Engineer: One arginine on a target strand meets three binder side chains at once. It belongs to a PAS domain-containing protein from Alphaproteobacteria, and the binder is a 63-residue minibinder.

Target: MTSDDWFEDFGGKLRHPLHLGIYDYWRRRCRDGRIPLRADIDPIAIGAAMLPWIILYDVVWGGDGPRFRFRLVGTGNVARYGRDATGLWFEELYDGVVLDEQIAAYTWVARKALPDYSVRQMPVKDKEFIPYERLLLPFRTEQGTVTTILGLMGFQDVCPAGHEHPFHRPIYRAPRP

Starting binder: MKMTEKEMKEKYPEMTDLLYDALGFLPDPERFRKILKRHFPDQPEEIYEEFVEKYKELLEKRR

Folding the sequences together gives this model.
Amino acid sequence: MTSDDWFEDFGGKLRHPLHLGIYDYWRRRCRDGRIPLRADIDPIAIGAAMLPWIILYDVVWGGDGPRFRFRLVGTGNVARYGRDATGLWFEELYDGVVLDEQIAAYTWVARKALPDYSVRQMPVKDKEFIPYERLLLPFRTEQGTVTTILGLMGFQDVCPAGHEHPFHRPIYRAPRP
Amino acid sequence: MKMTEKEMKEKYPEMTDLLYDALGFLPDPERFRKILKRHFPDQPEEIYEEFVEKYKELLEKRR
């Protein structure tokens, strides 16, 4: 499978209108089979409809692999989670198995330089039935190192004007958030 | 004496990069102050105030 075939197949999995928009943005900035540069992140071009649902992550490489920090958390995400994780490292927010799983997922994105998509449940007590989708998009330096991941959180009740969200029913994925 | 954007980038390059990112993503000066202190906890208070004031100034220009 060529790189373009992989990205076309990956894109075919996306459902949320905001994910379709941000993936198109990211794909148009892929050149010569390479992912976009960190400098390709342009909030004006991305637009006001998506920005509240975006998280920018710092990827900081050390001898033992990458470390992840919430660089900026969009206001919509803050409202949904009930907390502002901006500035925190993953180990300051997550622990145990959850920390290990988050590190593994983001490390895969950073090392493979490939996007990631998952369907998730809200990690808030008494809101576990609220499904959302996470899209993670890597961005690189000129040298090819992934130093930024852009995440967009697709919530079932958030739709751009003129679109109907494909989720009219709760998405069940696992017994626990 | 207030720093220019050029002086801020020269003396505090990572803080200035965060300022520009926040302008694009977050139009909230009080939230920016909290973010700045979390990312760079060891700065004098007057430096935080100077960056917050510059952030407010640049937000007004970008309206």

How do the two fit together?

Analyst: Every structure and binding outcome here is computed, with nothing measured. That arginine is target R71, met by binder L18, D21 and H39. The binder's second helix supplies L18, D21 and F25, while its third supplies R31, I35, R38 and H39. Both chains have an R38, and the target's forms a salt bridge with binder D21.

Engineer: The first round mutates the binder from H to D at position 39. The histidine rests against target R69, R71 and G87 and hydrogen-bonds to the R71 backbone. What happens?

Analyst: Predicted affinity is far lower, and no reliable pose emerges. An acid might seem suited to two arginines, but aspartate probably cannot cover the surface the ring does.

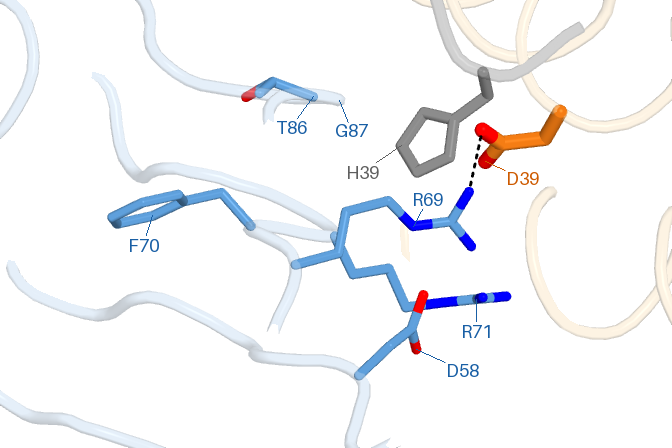
H to D at binder position 39 near target R69, R71 and G87, with the old side chain gray, the new one orange and target residues blue. Here and below, any dashes link polar atoms that lie close in one sampled model; the text goes by what most predictions agree on, which may be fewer bonds.

Engineer: What about H to S at position 39, against those same target residues?

Analyst: It badly underperforms in silico, again without a dependable pose. Serine is neutral, so the loss of the ring is a likelier common cause than charge.

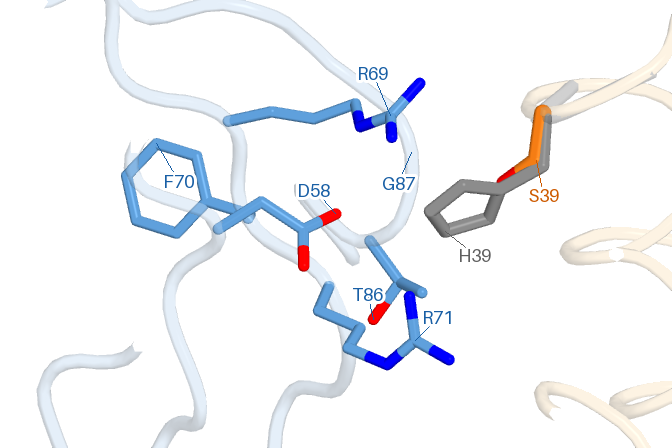
H to S at position 39, overlaid on the earlier pose near target R69, R71 and G87.

Engineer: Next come A to L at position 22 and I to V at position 35. A22 grazes target L72, and I35 lies against L72 and T86.

Analyst: The pair is predicted to diminish binding sharply, and the binder's placement is uncertain. Leucine may crowd the interface or valine may leave a gap, but the effects cannot be separated.

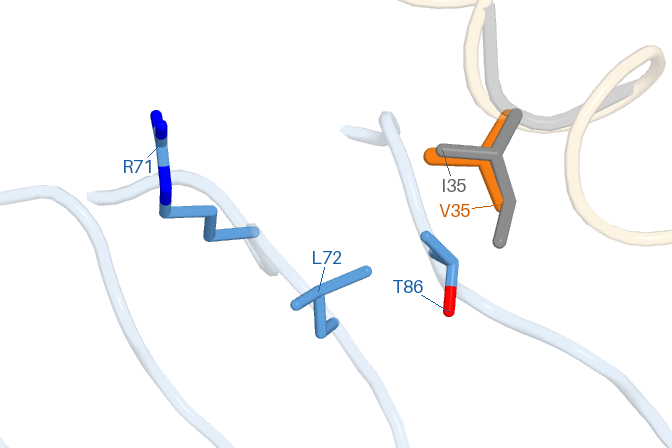
I to V at position 35, overlaid on the earlier pose near target L72 and T86.

Engineer: And L to N at position 26 with R to Y at position 38? Loop residue L26 touches target L72. Binder R38 hydrogen-bonds to the backbone of target D84 and T86 and contacts G87 and L88.

Analyst: This variant outperforms the start in silico and becomes the parent sequence, the base for further mutations. N26 makes no lasting target contact, and Y38 keeps only G87. These contacts don't explain the gain.

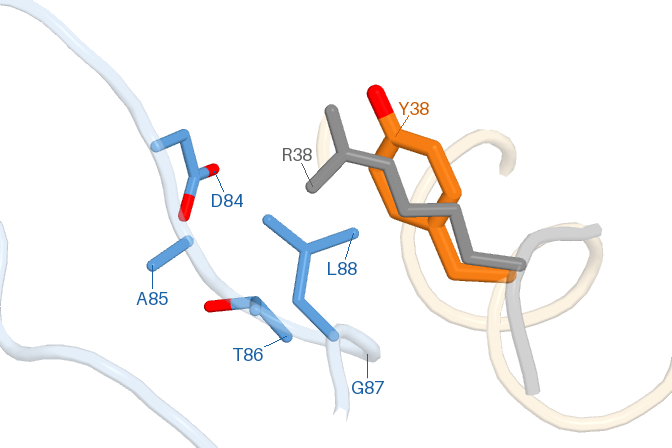
R to Y at position 38, beside target D84, T86, G87 and L88.

Engineer: How does F to Y at position 25 fare? The phenylalanine sits among target P43, L51, I54, L56 and L72.

Analyst: Predicted affinity is much lower, although tyrosine touches the same residues. The pocket is nonpolar, so burying a hydroxyl there probably costs hydrogen bonds to water with nothing in return.

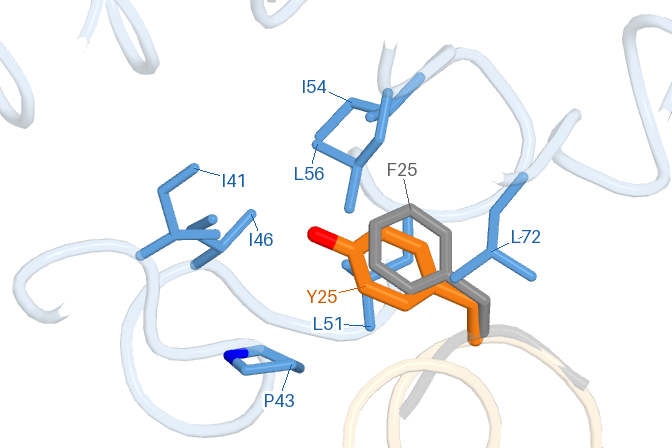
F to Y at position 25, among target P43, L51, I54, L56 and L72.

Engineer: This round combines F to L at position 25, R to E at position 31 and Y to E at position 38. F25 fills that pocket and Y38 touches target G87. R31 forms a salt bridge with target D84 and hydrogen-bonds to T86 and the V73 backbone.

Analyst: Together they are predicted to diminish binding severely, leaving no trustworthy pose. The glutamates could be repelled by target D84, and leucine could underfill the pocket, but no single cause is isolated.

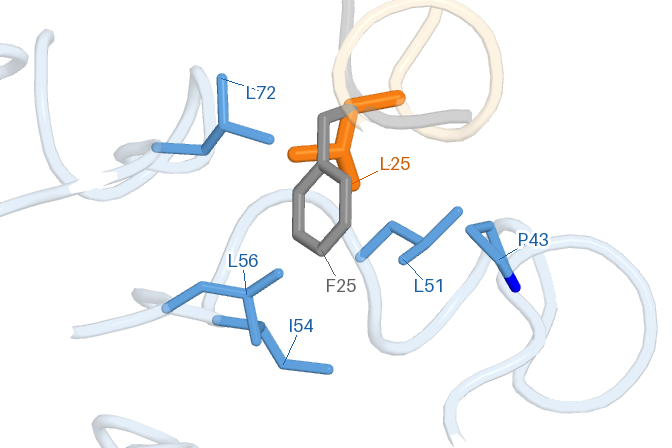
F to L at position 25, overlaid on the earlier pose among target P43, L51, I54, L56 and L72.

Engineer: What of D to Y at position 17, where the second-helix aspartate only brushes target R71?

Analyst: It underperforms the parent sequence in silico by a wide margin. Tyrosine also just brushes R71, and binder H39 loses contact with target G87. Removing a negative charge near the arginine may matter, though the contacts say little about so large a drop.

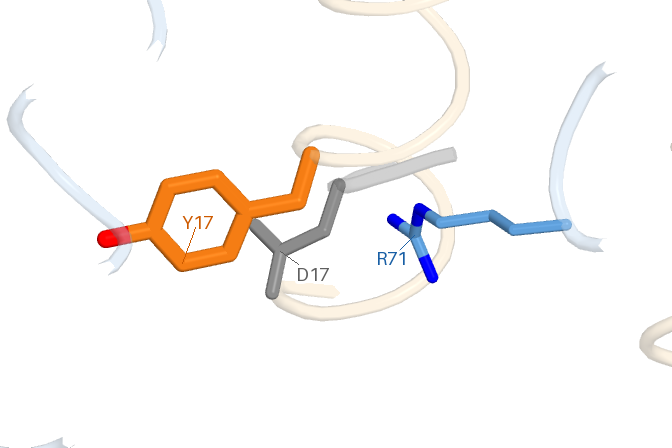
D to Y at position 17, beside target R71.

Engineer: Then there is L to K at position 18. The leucine leans on target R71 and L72.

Analyst: Predicted affinity is far lower, with no convincing placement. Lysine probably suffers from bringing a positive charge next to R71 and giving up a nonpolar contact.

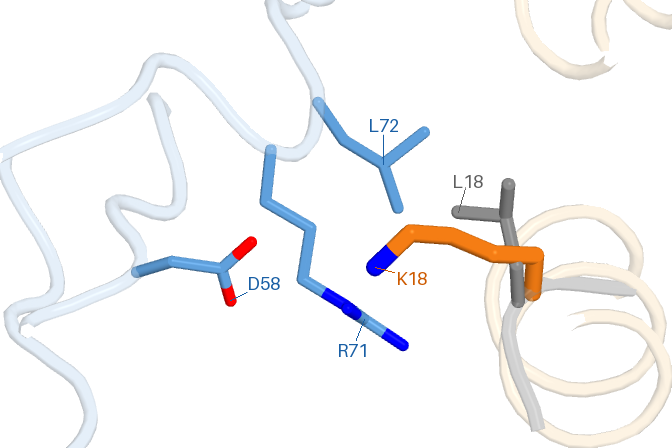
L to K at position 18, overlaid on the earlier pose near target R71 and L72.

Engineer: What does Y to R at position 38 do? The tyrosine touches only target G87.

Analyst: It is predicted to boost binding and is carried forward. Arginine regains its hydrogen bonds to the target D84 and T86 backbone and its contact with L88, probably because its long side chain can reach the loop's carbonyls. The parent sequence now differs from the start only by N26, so that mutation accounts for the earlier gain.

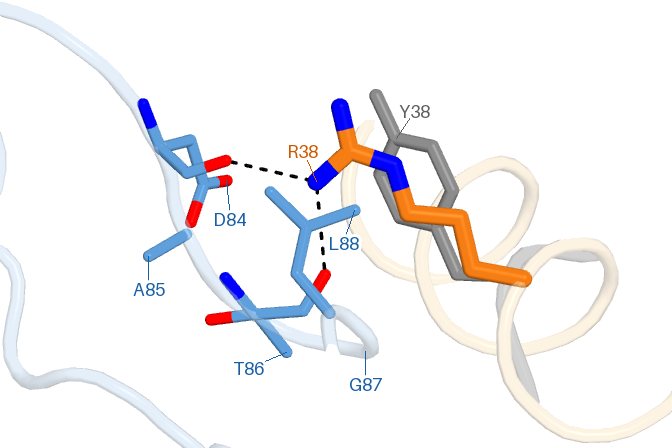
Y to R at position 38, beside target D84, T86, G87 and L88.

Engineer: Now take Y to F at position 12, R to K at position 38 and L to I at position 58. Binder R38 holds that target loop, while Y12 and L58 have no stable target contact.

Analyst: The set heavily underperforms in silico, and its pose is unreliable. Lysine may not reproduce arginine's hydrogen bonds, but even tyrosine is tolerated there, so the other mutations may contribute by disturbing the binder's fold.

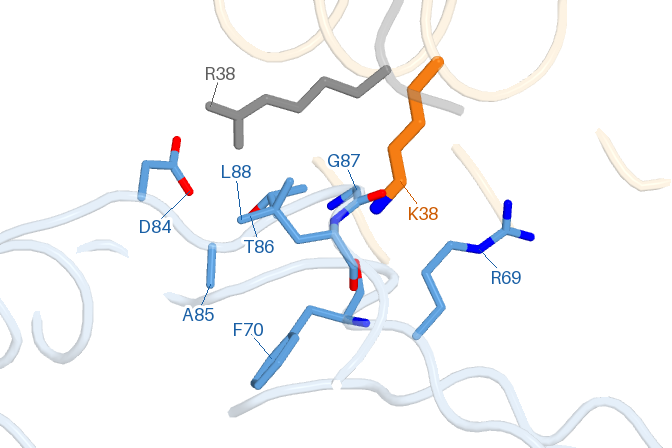
R to K at position 38, overlaid on the earlier pose near target D84, T86 and G87.

Engineer: And R to A at position 31, where the arginine links target V73, D84 and T86?

Analyst: Predicted affinity is lower. Alanine has no persistent target contact, while binder F25 picks up target V73 and G74. Those additions apparently don't repay the lost salt bridge and hydrogen bonds.

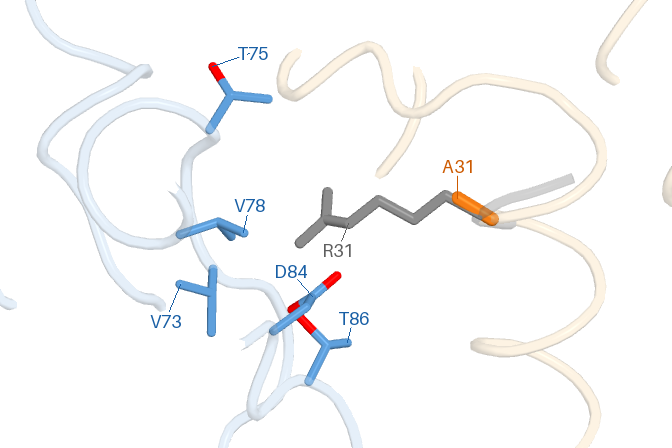
R to A at position 31, near target V73, D84 and T86.

Engineer: How about M to L at position 8 with H to F at position 39? M8, in the first helix, has no regular target contact. H39 lies on target R69, R71 and G87 and bonds to the R71 backbone.

Analyst: Predicted binding is essentially unchanged, so the parent sequence stays. L8 makes no steady contact either, and F39 keeps the histidine's neighbors without the hydrogen bond. Binder L18 loses target R71 and L72, and I35 loses L72. A ring seems to matter more at 39 than that bond.

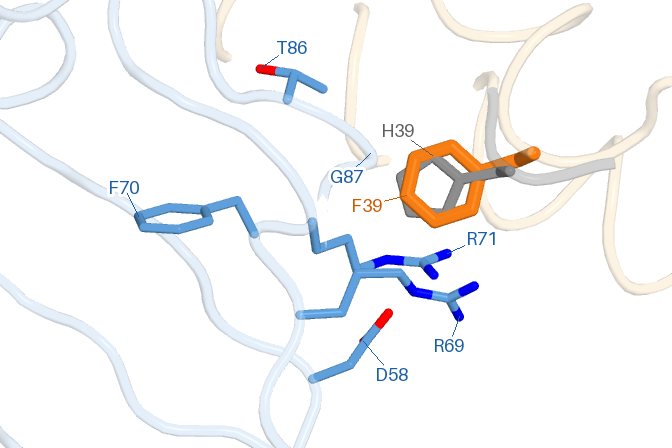
H to F at position 39, against target R69, R71 and G87.

Engineer: Suppose M to L at position 8 and H to F at position 39 come with P to V at position 27. That loop proline skims target T75.

Analyst: This combination outperforms in silico, and all three mutations enter the parent sequence. V27 lightly touches target L72, and F39 again covers R69, R71 and G87. Binder L18 and I35 lose L72, and binder R38 loses L88. Valine is the only difference from the previous round, so it earns the credit in this background, perhaps by letting the loop settle differently.

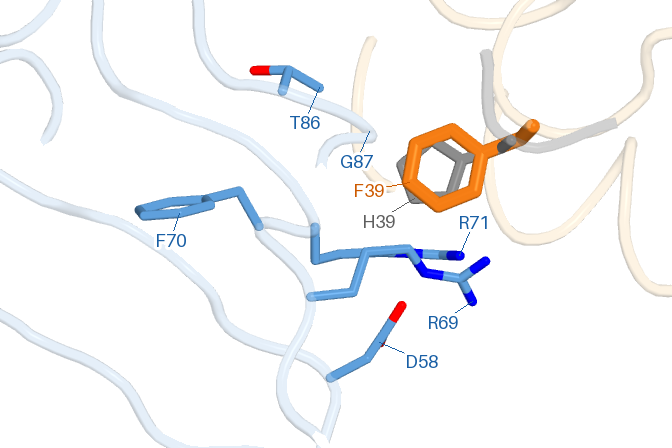
H to F at position 39, beside target R69, R71 and G87.

Engineer: Next are D to S at position 21, V to Q at position 27 and R to A at position 38. D21 pairs with target R38 and R71, V27 grazes L72, and binder R38 bonds to the D84 and T86 backbone.

Analyst: They are predicted to diminish binding greatly, and no credible pose results. Removing polar anchors from both helices is a plausible cause, though each mutation's share is unknown.

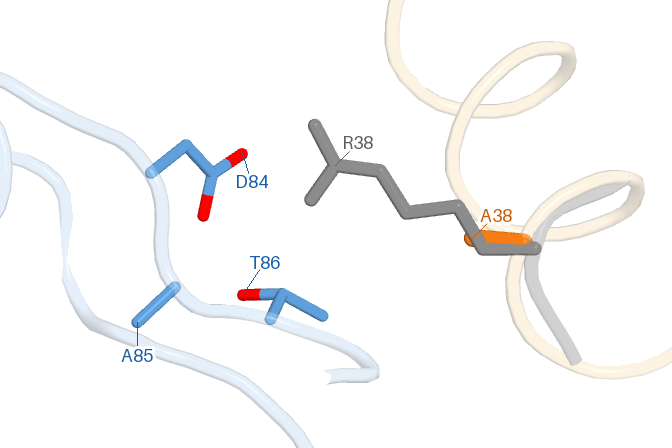
R to A at position 38, overlaid on the earlier pose near target D84, A85 and T86.

Engineer: What about N to T at position 26, I to H at position 35 and F to Q at position 39? N26 has no lasting target contact, I35 touches target T86, and F39 covers R69, R71 and G87.

Analyst: Predicted affinity is much lower. T26 stays free of the target and H35 keeps T86. Q39 bonds to the R71 backbone and touches G87, but loses R69. Binder R38 regains target L88, while R31 loses its bond to T86. Replacing two nonpolar residues with polar ones may be responsible.

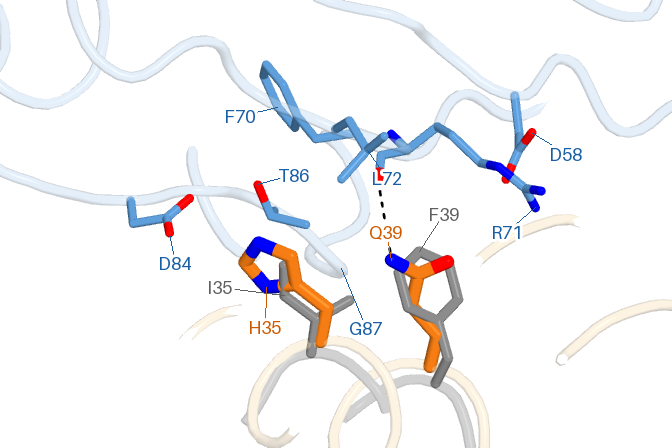
F to Q at position 39 and I to H at position 35, near target R71, L72, T86 and G87.

Engineer: Consider F to W at position 25, R to N at position 31 and F to D at position 39. These residues occupy the target's nonpolar pocket, its V73, D84 and T86 site, and its R69, R71 and G87 patch, respectively.

Analyst: The variant drastically underperforms in silico and adopts a different pose. W25 gains target I41 and loses I54, N31 touches I44, and D39 touches A48 and bonds to its backbone. Changing three anchors together probably dislodges the third helix, so tryptophan cannot be judged alone.

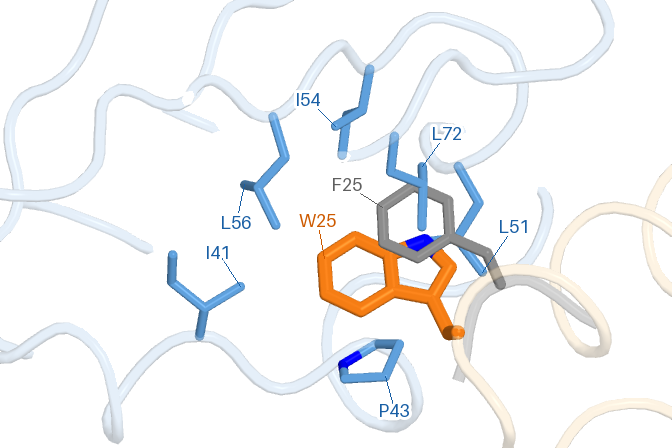
F to W at position 25, among target I41, P43, L51, L56 and L72.

Engineer: And I to T at position 35, where the isoleucine rests on target T86?

Analyst: That is predicted to diminish binding. Threonine keeps the contact but is smaller and more polar, so it probably buries less nonpolar surface.

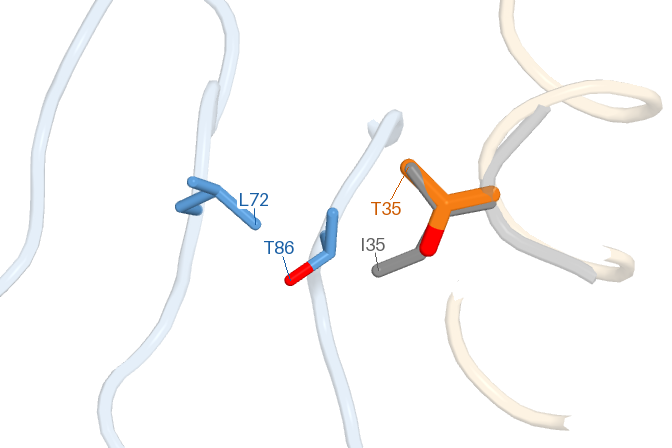
I to T at position 35, near target L72 and T86.

Engineer: Which design comes out best overall?

Analyst: The one carrying L8, N26, V27 and F39. Its modelled interface is confident, and its predicted affinity is far higher than the start's.

Final binder: MKMTEKELKEKYPEMTDLLYDALGFNVDPERFRKILKRFFPDQPEEIYEEFVEKYKELLEKRR

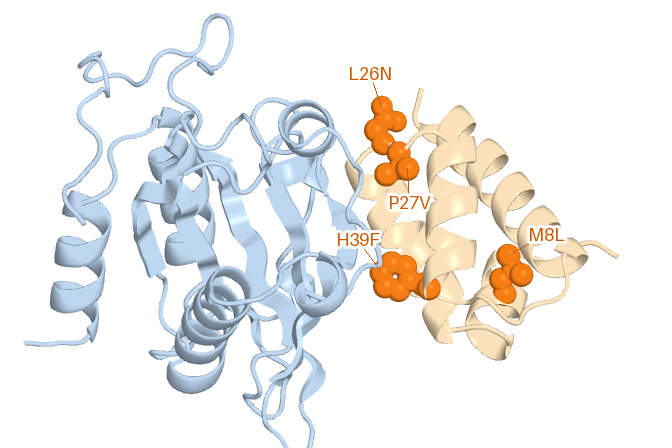
The whole final complex, with the target pale blue, the binder pale orange and side chains that differ from the start as orange spheres.

Engineer: So what does this target want from a binder?

Analyst: The predictions favor phenylalanine at binder position 25 for the nonpolar pocket, and a ring, histidine or phenylalanine, at 39 against target R69, R71 and G87. They favor arginines at binder 31 and 38 for the target's D84 and T86 loop, leucine at 18 against R71, and isoleucine at 35 against T86. Binder D21 bridges target R38 and R71, though it is never mutated alone. In the binder's loop, N26 and V27 are preferred despite little direct contact.

The predictions argue against a hydroxyl at 25, a positive charge at 18, tyrosine in place of D17, truncating R31, and small polar side chains at 35 or 39.